Mutating a nanobody against a gammaproteobacterial aminopeptidase

The target is an aminopeptidase from Gammaproteobacteria, possibly a single domain of it: MRKDKQKVIGEPMSDEQVAAFLNARPYADESVEQHILTRAYRGLRIEDFERFLVMFKAEGYDLNATDREGKTFLDTVRQHSRGEEYVAALEAAGAR

The starting nanobody, numbered sequentially along its chain, is: EVQLVESGGGLVQAGGSLRLSCAASGRTSLILKMGWFRQAPGKERTFVARIGLFSGKIYYADSVKGRFTISRDNAKNTVYLQMNSLKPEDTAIYYCAALVLVGGLTLTTYWGQGTQVTVSS

Computed backbone of the complex, before any changes:
């Protein structure tokens, strides 16, 4: 079973640094939302991730966009052994 | 604490072009999106175009698609609205708007004073 979440260590990011995650773009056929969410999930500590979600929604991205298998990002994070805080943040932001 | 200054409005013949500018200044907070709204005489303010300053997402109202182009210059905190093939129906006060993140979690919209665009037939 693959370990998809590592502890993120470092100083709090500025709002500009967090917002820069919104500019990520997939190479091909991948959902833009899934790509951006994955990079933010892997790269942001929980407090910065919560701020990221406010920005993500404000840009009009669909938090419930599905991947090629029909799974939402929340579905993916629920399978991770260390994703519990991020699941809670996603649910609070309106993920399903 | 964010000030928006529009410029570029004026009088133009139908079929003509204008380029609006909106410069943001005085800010210490994050601006996420900037855009344009317009208000014709006796009408409500309506959406024209917006651009995400970090995401790059662009949206247009159906009535202006193909004729108007929004763009940005991040180095100057400025957005532009290139308006081509102008029609009398485009006559309005054009307002710049900015969506600003205040305190890390609060979204607030700031507005400019407006610039008049008049398209004569």
């Amino acid at each position: 079973m693959r370990k998809d979440k590592q502890k993120v260590i470092g100083e709090p990011m500025s709002d500009e640094q967090v917002a820069a995650f919104l500019n990520a773009r997939p190479y091909a056929d991948e959902s833009v939302e899934q790509h951006i969410l994955t990079r933010a999930y892997r790269g942001l500590r929980i407090e910065d991730f919560e701020r990221f979600l406010v920005m993500f929604k404000a840009e009009g991205y669909d938090l419930n966009a599905t991947d090629r298998e029909g799974k939402t990002f929340l579905d993916t994070v629920r399978q991770h052994s260390r994703g519990e805080e991020y699941v809670a943040a996603l649910e609070a932001a309106g993920a399903r | 604490e964010v000030q928006l200054v529009e410029s570029g409005g004026g009088l133009v013949q139908a079929g003509g072009s204008l380029r609006l500018s909106c410069a943001a200044s005085g800010r210490t907070s994050l601006i996420l999106k900037m855009g344009w709204f317009r208000q014709a005489p006796g009408k409500e303010r309506t959406f024209v175009a917006r651009i995400g300053l970090f995401s790059g997402k662009i949206y247009y109202a159906d009535s202006v698609k193909g004729r108007f182009t929004i763009s940005r210059d991040n180095a100057k905190n400025t957005v532009y609205l290139q308006m081509n093939s102008l029609k009398p129906e485009d006559t309005a006060i054009y307002y710049c708007a900015a969506l600003v993140l205040v305190g890390g979690l609060t979204l607030t919209t700031y507005w400019g004073q407006g610039t008049q665009v008049t398209v004569s037939s």

Every structure here, and every verdict on whether a mutation helps, harms or leaves binding alone, is computed rather than measured.

What happens with F54→L in the binder's CDR2, where the phenylalanine rests on the target's E16, A19 and L22? The mutant ranks lower than the starting design, which remains the reference, the best design so far. It cannot be placed reliably on the target, but leucine may cover this patch less fully than the ring.

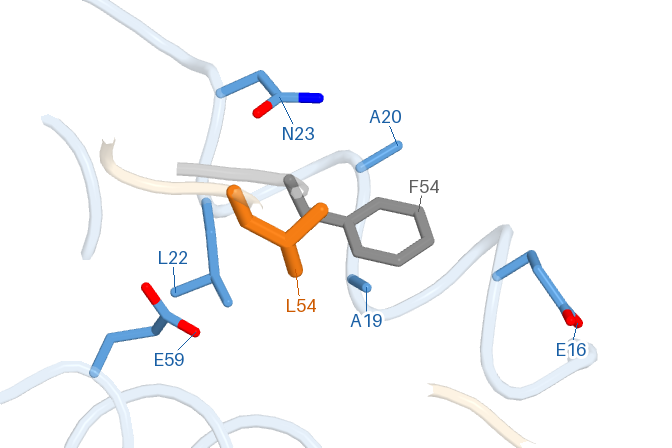
F54→L, with the old side chain gray, the new one orange and target residues, including E16, A19 and L22, blue. The close-ups each come from a single predicted structure, whose polar contacts are dashed; the text goes by what most predictions agree on, which may be fewer bonds.

The binder's L99, in CDR3, only grazes the target's A58, so how does L99→F fare? It scores far below the reference. No dependable model of the complex emerges, and so light a contact does not explain so large a loss.

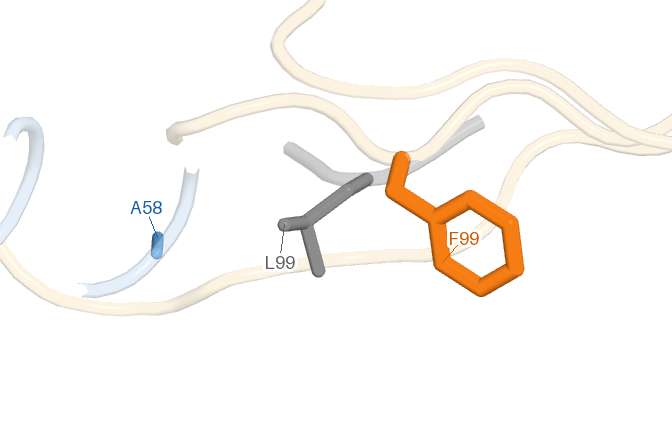
L99→F beside the target's A58.

What about L30→Y in CDR1, whose leucine lies against the target's D15, E16 and M55? This mutant is predicted to bind worse. Its placement is uncertain, though a long, rigid phenol may fit poorly where leucine meets these helical residues.

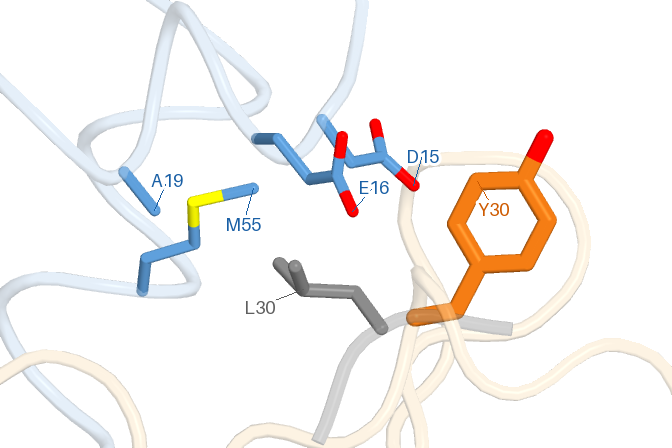
L30→Y with the target's D15, E16, A19 and M55.

Also in CDR1, the binder's L32 touches the target's M55; what does L32→I do? The mutant ranks lower. Its contacts cannot be read with confidence. Since the two side chains are the same size, shape is the likely cause: isoleucine branches next to the backbone and carries less bulk at its tip.

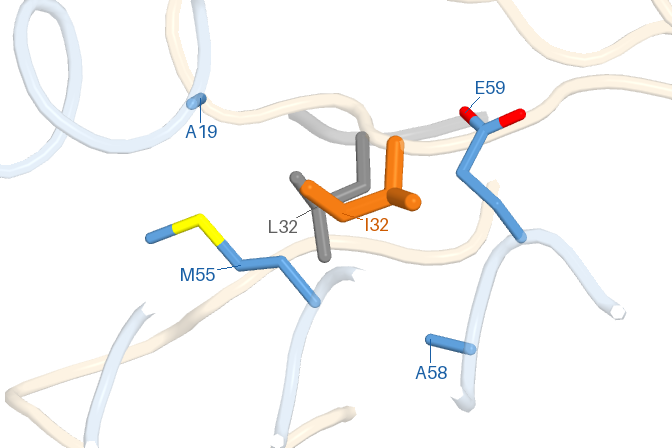
L32→I near the target's A19, M55, A58 and E59.

How does L32→V compare at that same contact with the target's M55? It scores far below the reference. Again there is no trustworthy structure, but valine shares isoleucine's early branch and is shorter, which suggests that this position needs reach.

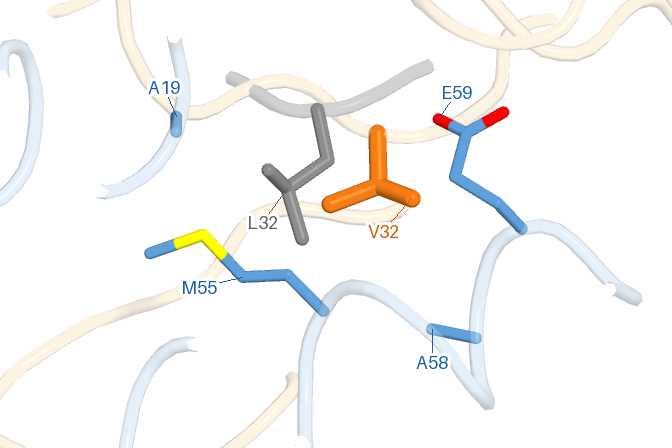
L32→V near the target's A19, M55, A58 and E59.

What follows from F54→R, which trades the ring on the target's E16, A19 and L22 for a long, positive side chain? The mutant is predicted to bind better and becomes the reference. On the target, the arginine lies against L22 and E59, hydrogen-bonds to N23 and forms a salt bridge with E59, while hydrogen bonds involving backbone link it to R25, E59 and Y61.

The interface also shifts elsewhere. The binder's R27 pairs with the target's E16, and the binder's L32 reaches the target's A58 and E59. Hydrogen bonds are lost from the binder's K33 to the target's A58, and from the binder's S55 to the target's R25 and E59. The gain may owe more to this reseating than to any one arginine contact.

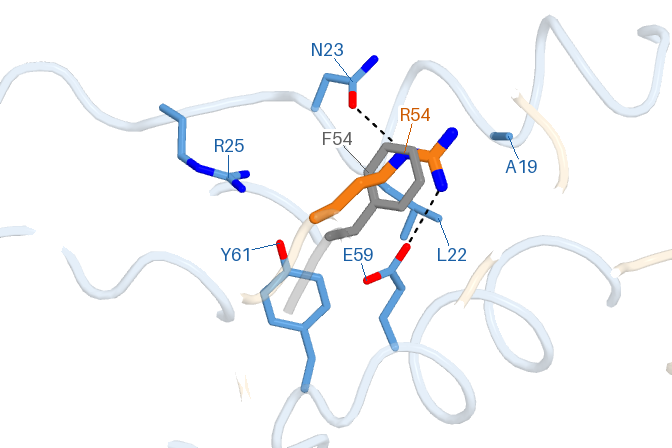
F54→R, with the old binder laid onto the new pose, among the target's L22, N23, R25, E59 and Y61.

With the binder's R54 now bonded to the target's N23 and E59, what does R54→N bring? It ranks lower than the new reference. Asparagine keeps the packing and backbone bonds, but loses the target's N23 and offers E59 a hydrogen bond in place of a salt bridge. Its amide may earn too little here to repay the cost of shedding water.

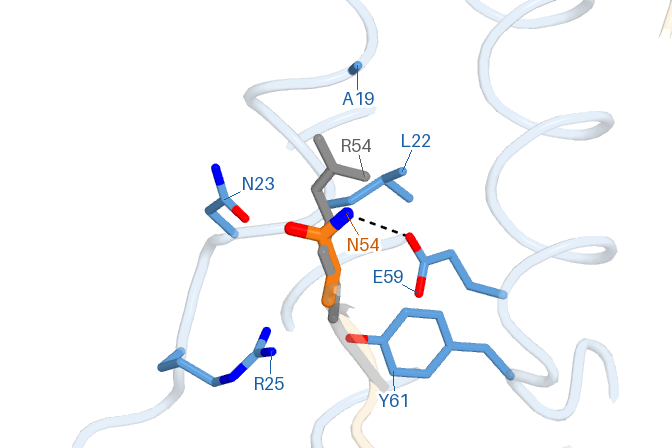
R54→N with the target's L22, N23, R25 and E59.

Next door, the binder's L53 makes a backbone hydrogen bond to the target's E59; how does L53→T turn out? It scores above the reference and replaces it, so T53 and R54 both carry forward. Threonine keeps that bond and adds a side-chain hydrogen bond to the same glutamate. The binder's K33 settles against the target's A58, while the binder's R54 loses its backbone bond to the target's Y61. Either the hydroxyl or threonine's branched shape could be responsible.

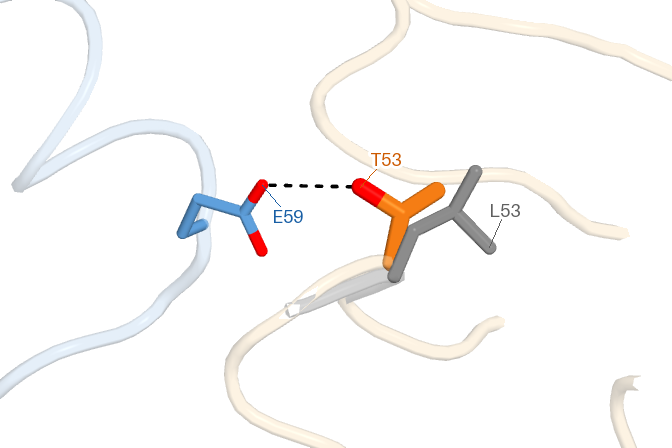
L53→T beside the target's E59.

What if R54→A removes the side chain that bonds to the target's N23 and E59? The mutant ranks about level with the reference, which stays as it is. Alanine still touches the target's L22 and E59 and keeps the backbone bonds to R25 and E59, though the binder's K33 no longer rests on the target's A58. Arginine's side-chain bonds thus appear dispensable, and the seating of the backbone probably matters more.

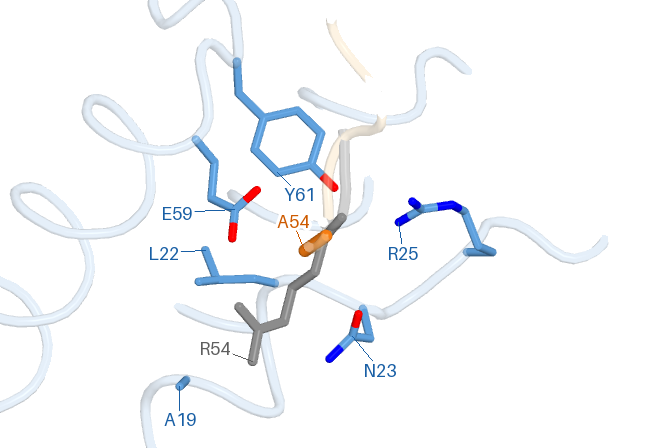
R54→A with the target's L22, N23, R25 and E59.

The binder's T53 holds the target's E59 through both backbone and hydroxyl, so what comes of T53→I? Predicted binding is about the same, and threonine stays. The backbone bond survives, while the hydroxyl bond goes, as does the packing of the binder's K33 on the target's A58. Isoleucine and threonine both branch at the beta carbon, unlike leucine, so that shape may be what suits this loop.

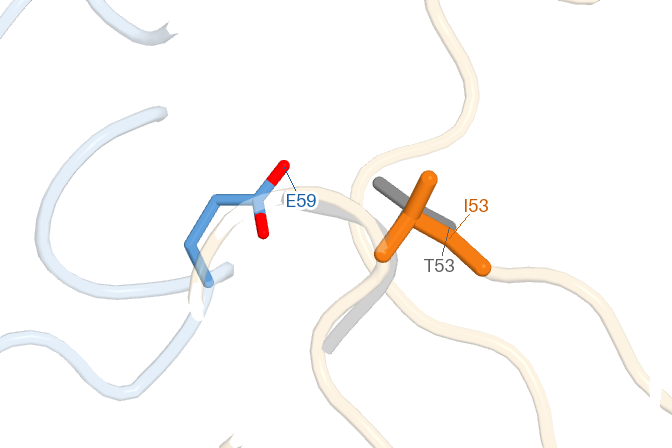
T53→I beside the target's E59.

What is the effect of G52→P, at a CDR2 glycine that just brushes the target's E59? The mutant ranks far lower. No reliable pose is found for it. Proline restricts the backbone and lacks an amide hydrogen, so it may distort the loop that presents the binder's T53 and R54.

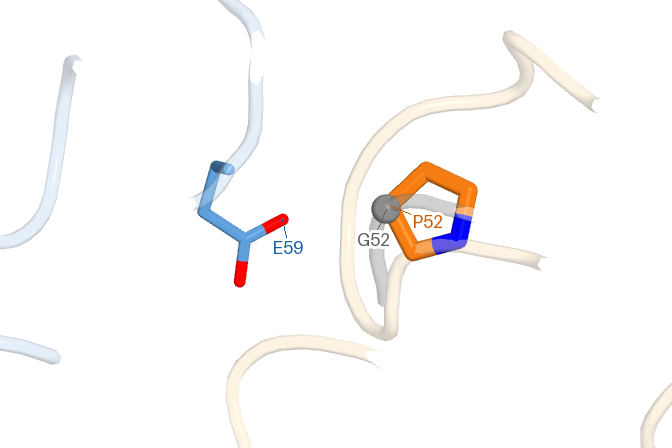
G52→P beside the target's E59.

How does R54→K fare, keeping a positive charge where arginine meets the target's L22, N23 and E59? It is predicted to bind worse. Lysine retains the packing, backbone bonds and salt bridge, but misses the target's N23. Alanine lacks that bond at no cost, so the contacts alone do not explain the drop. Charge is evidently not enough.

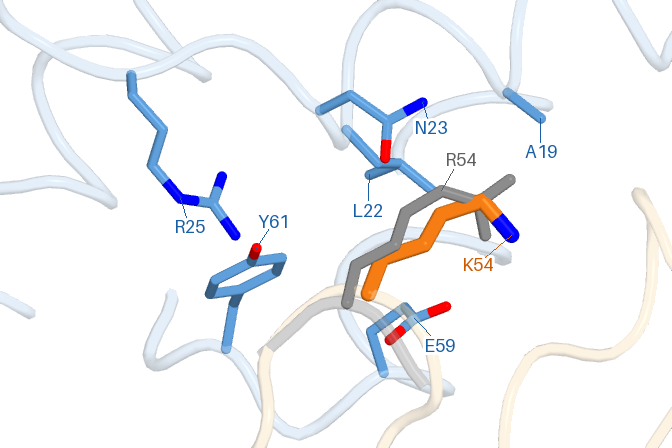
R54→K with the target's L22, N23, R25 and E59.

And R54→F, which restores the starting residue in place of the arginine bonded to the target's N23 and E59? This mutant scores far below the reference. The ring lies on the target's A19, L22, N23 and E59, with backbone bonds intact but arginine's side-chain bonds gone. The binder's S29, S55 and K57 gain contacts, yet its L32 and K33 lose some packing and its T53 loses the side-chain bond to the target's E59. The rigid ring may push the loop into a poorer seat.

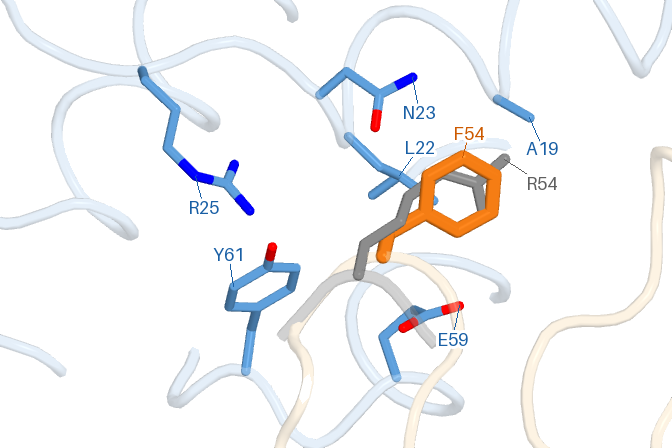
R54→F with the target's A19, L22, N23 and E59.

What does G52→A do, adding a methyl group where the binder hardly meets the target's E59? It scores about even, and the reference keeps glycine. Alanine rests on that glutamate, and the binder's K57 and G103 gain hydrogen bonds to the target's G60 and D15, respectively. Meanwhile the binder's L32, S55 and L101 each lose some packing, so gains and losses plausibly cancel.

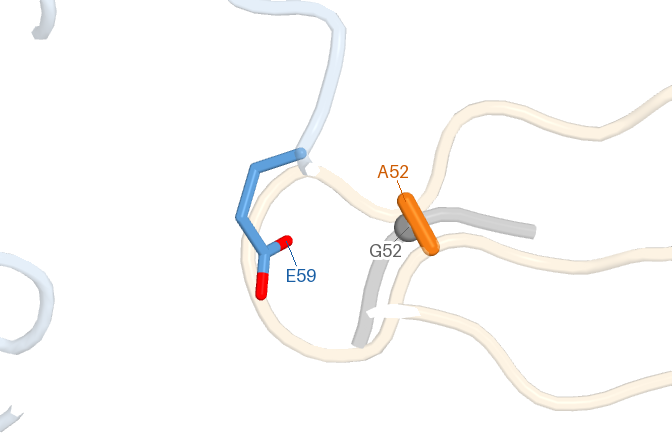
G52→A beside the target's E59.

Where does R54→Y land, with a phenol replacing the arginine on the target's L22, N23 and E59? It ranks lower than the reference. Tyrosine covers the same target residues as phenylalanine and adds a backbone bond to the target's Y61, which may soften the loss. The side-chain bond between the binder's T53 and the target's E59 disappears again, perhaps a sign that rings here unsettle the loop.

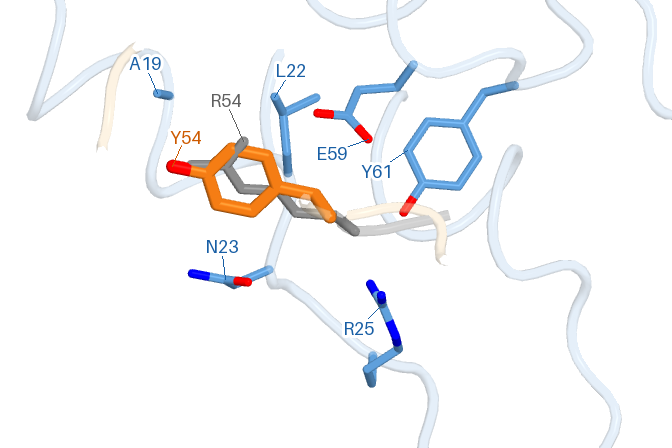
R54→Y with the target's A19, L22, N23, E59 and Y61.

In the reference, the binder's L32 touches the target's M55, A58 and E59; what happens with L32→F? The mutant ranks higher and becomes the reference. Phenylalanine keeps those contacts and extends to the target's A19 and L22. In CDR3, L107 gains contact with the target's A58, while L101 leaves the target's M55. The ring probably fills a largely nonpolar space between helices, in keeping with the poor results for isoleucine and valine.

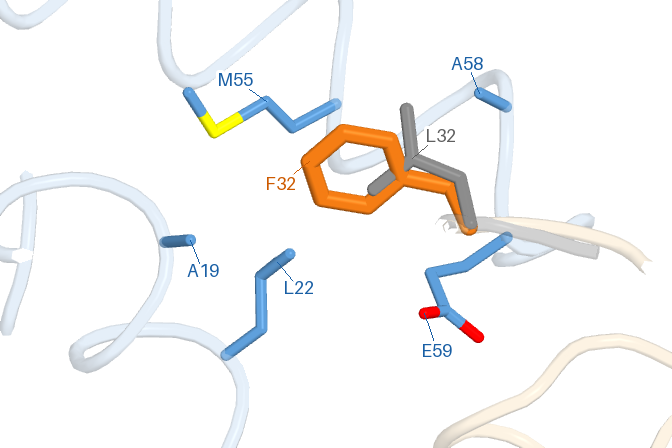
L32→F among the target's A19, L22, M55, A58 and E59.

What about L107→Y in CDR3, where the leucine sits on the target's V54 and A58? This mutant is predicted to bind far worse. Tyrosine touches the same residues, and the binder's K33 regains its packing on the target's A58, so the contacts leave the fall unexplained. A bulky ring with a polar tip may simply suit this small nonpolar patch badly.

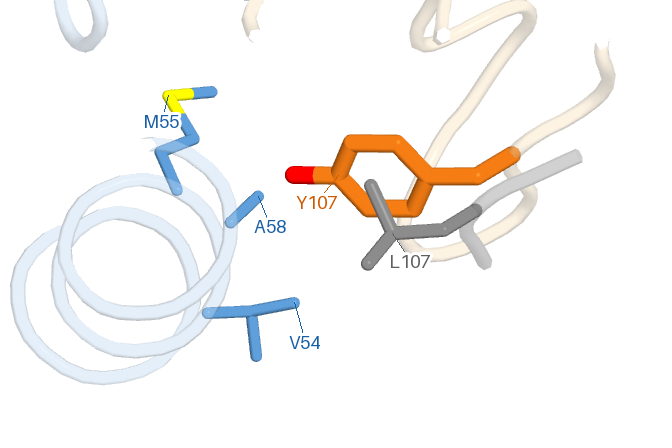
L107→Y with the target's V54, M55 and A58.

The binder's K57, in CDR2, forms a salt bridge with the target's E33 and lies along its G60 and Y61, so how does K57→Y compare? The two designs rank about equally, and lysine stays. Tyrosine keeps the packing and hydrogen-bonds to the target's E33, suggesting that a neutral donor can stand in for the charge.

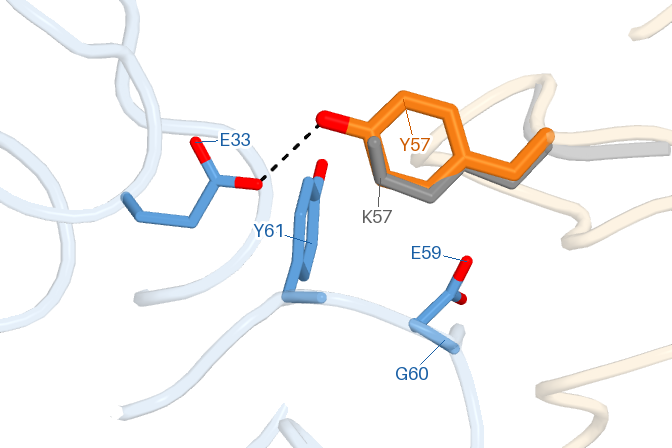
K57→Y with the target's E33, G60 and Y61.

The best design overall combines L32→F, L53→T and F54→R, and is predicted to bind far better than the start: EVQLVESGGGLVQAGGSLRLSCAASGRTSLIFKMGWFRQAPGKERTFVARIGTRSGKIYYADSVKGRFTISRDNAKNTVYLQMNSLKPEDTAIYYCAALVLVGGLTLTTYWGQGTQVTVSS

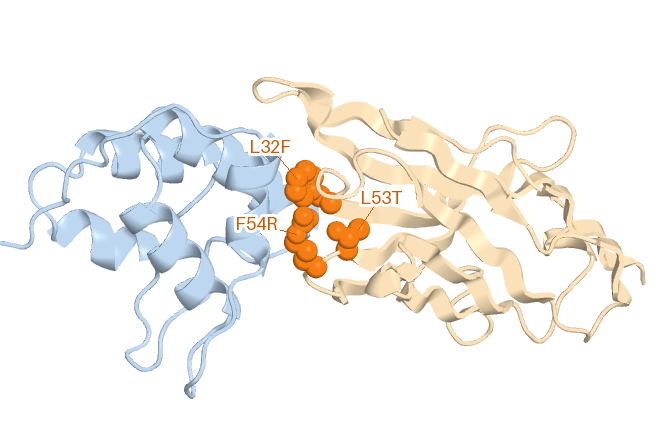
The whole final complex, with the target pale blue, the binder pale orange and side chains that differ from the start as orange spheres.

The predictions favor a binder whose CDR2 residues 53 to 55 gather around the target's E59, with backbone hydrogen bonds throughout. In that loop, position 53 does well with beta-branched threonine or isoleucine, 54 with arginine or alanine, and 52 with glycine or alanine. Lysine or tyrosine at binder position 57 can bond to the target's E33 while resting on its G60 and Y61.

Against the target's helices, they favor phenylalanine at binder position 32, spanning the target's A19, L22, M55 and A58. The binder's L30 and L101 cover the area around the target's D15, and the binder's L105 and L107 the area around the target's V54. The binder's R27 and K33 add polar links to the target's E16 and the backbone of its A58, though neither is tested by mutation.

In the binder, the predictions argue against proline at 52, beta-branched residues at 32, and aromatic rings, leucine, lysine or asparagine at 54. They also favor keeping leucine at 30, 99 and 107 over the aromatic residues tried there.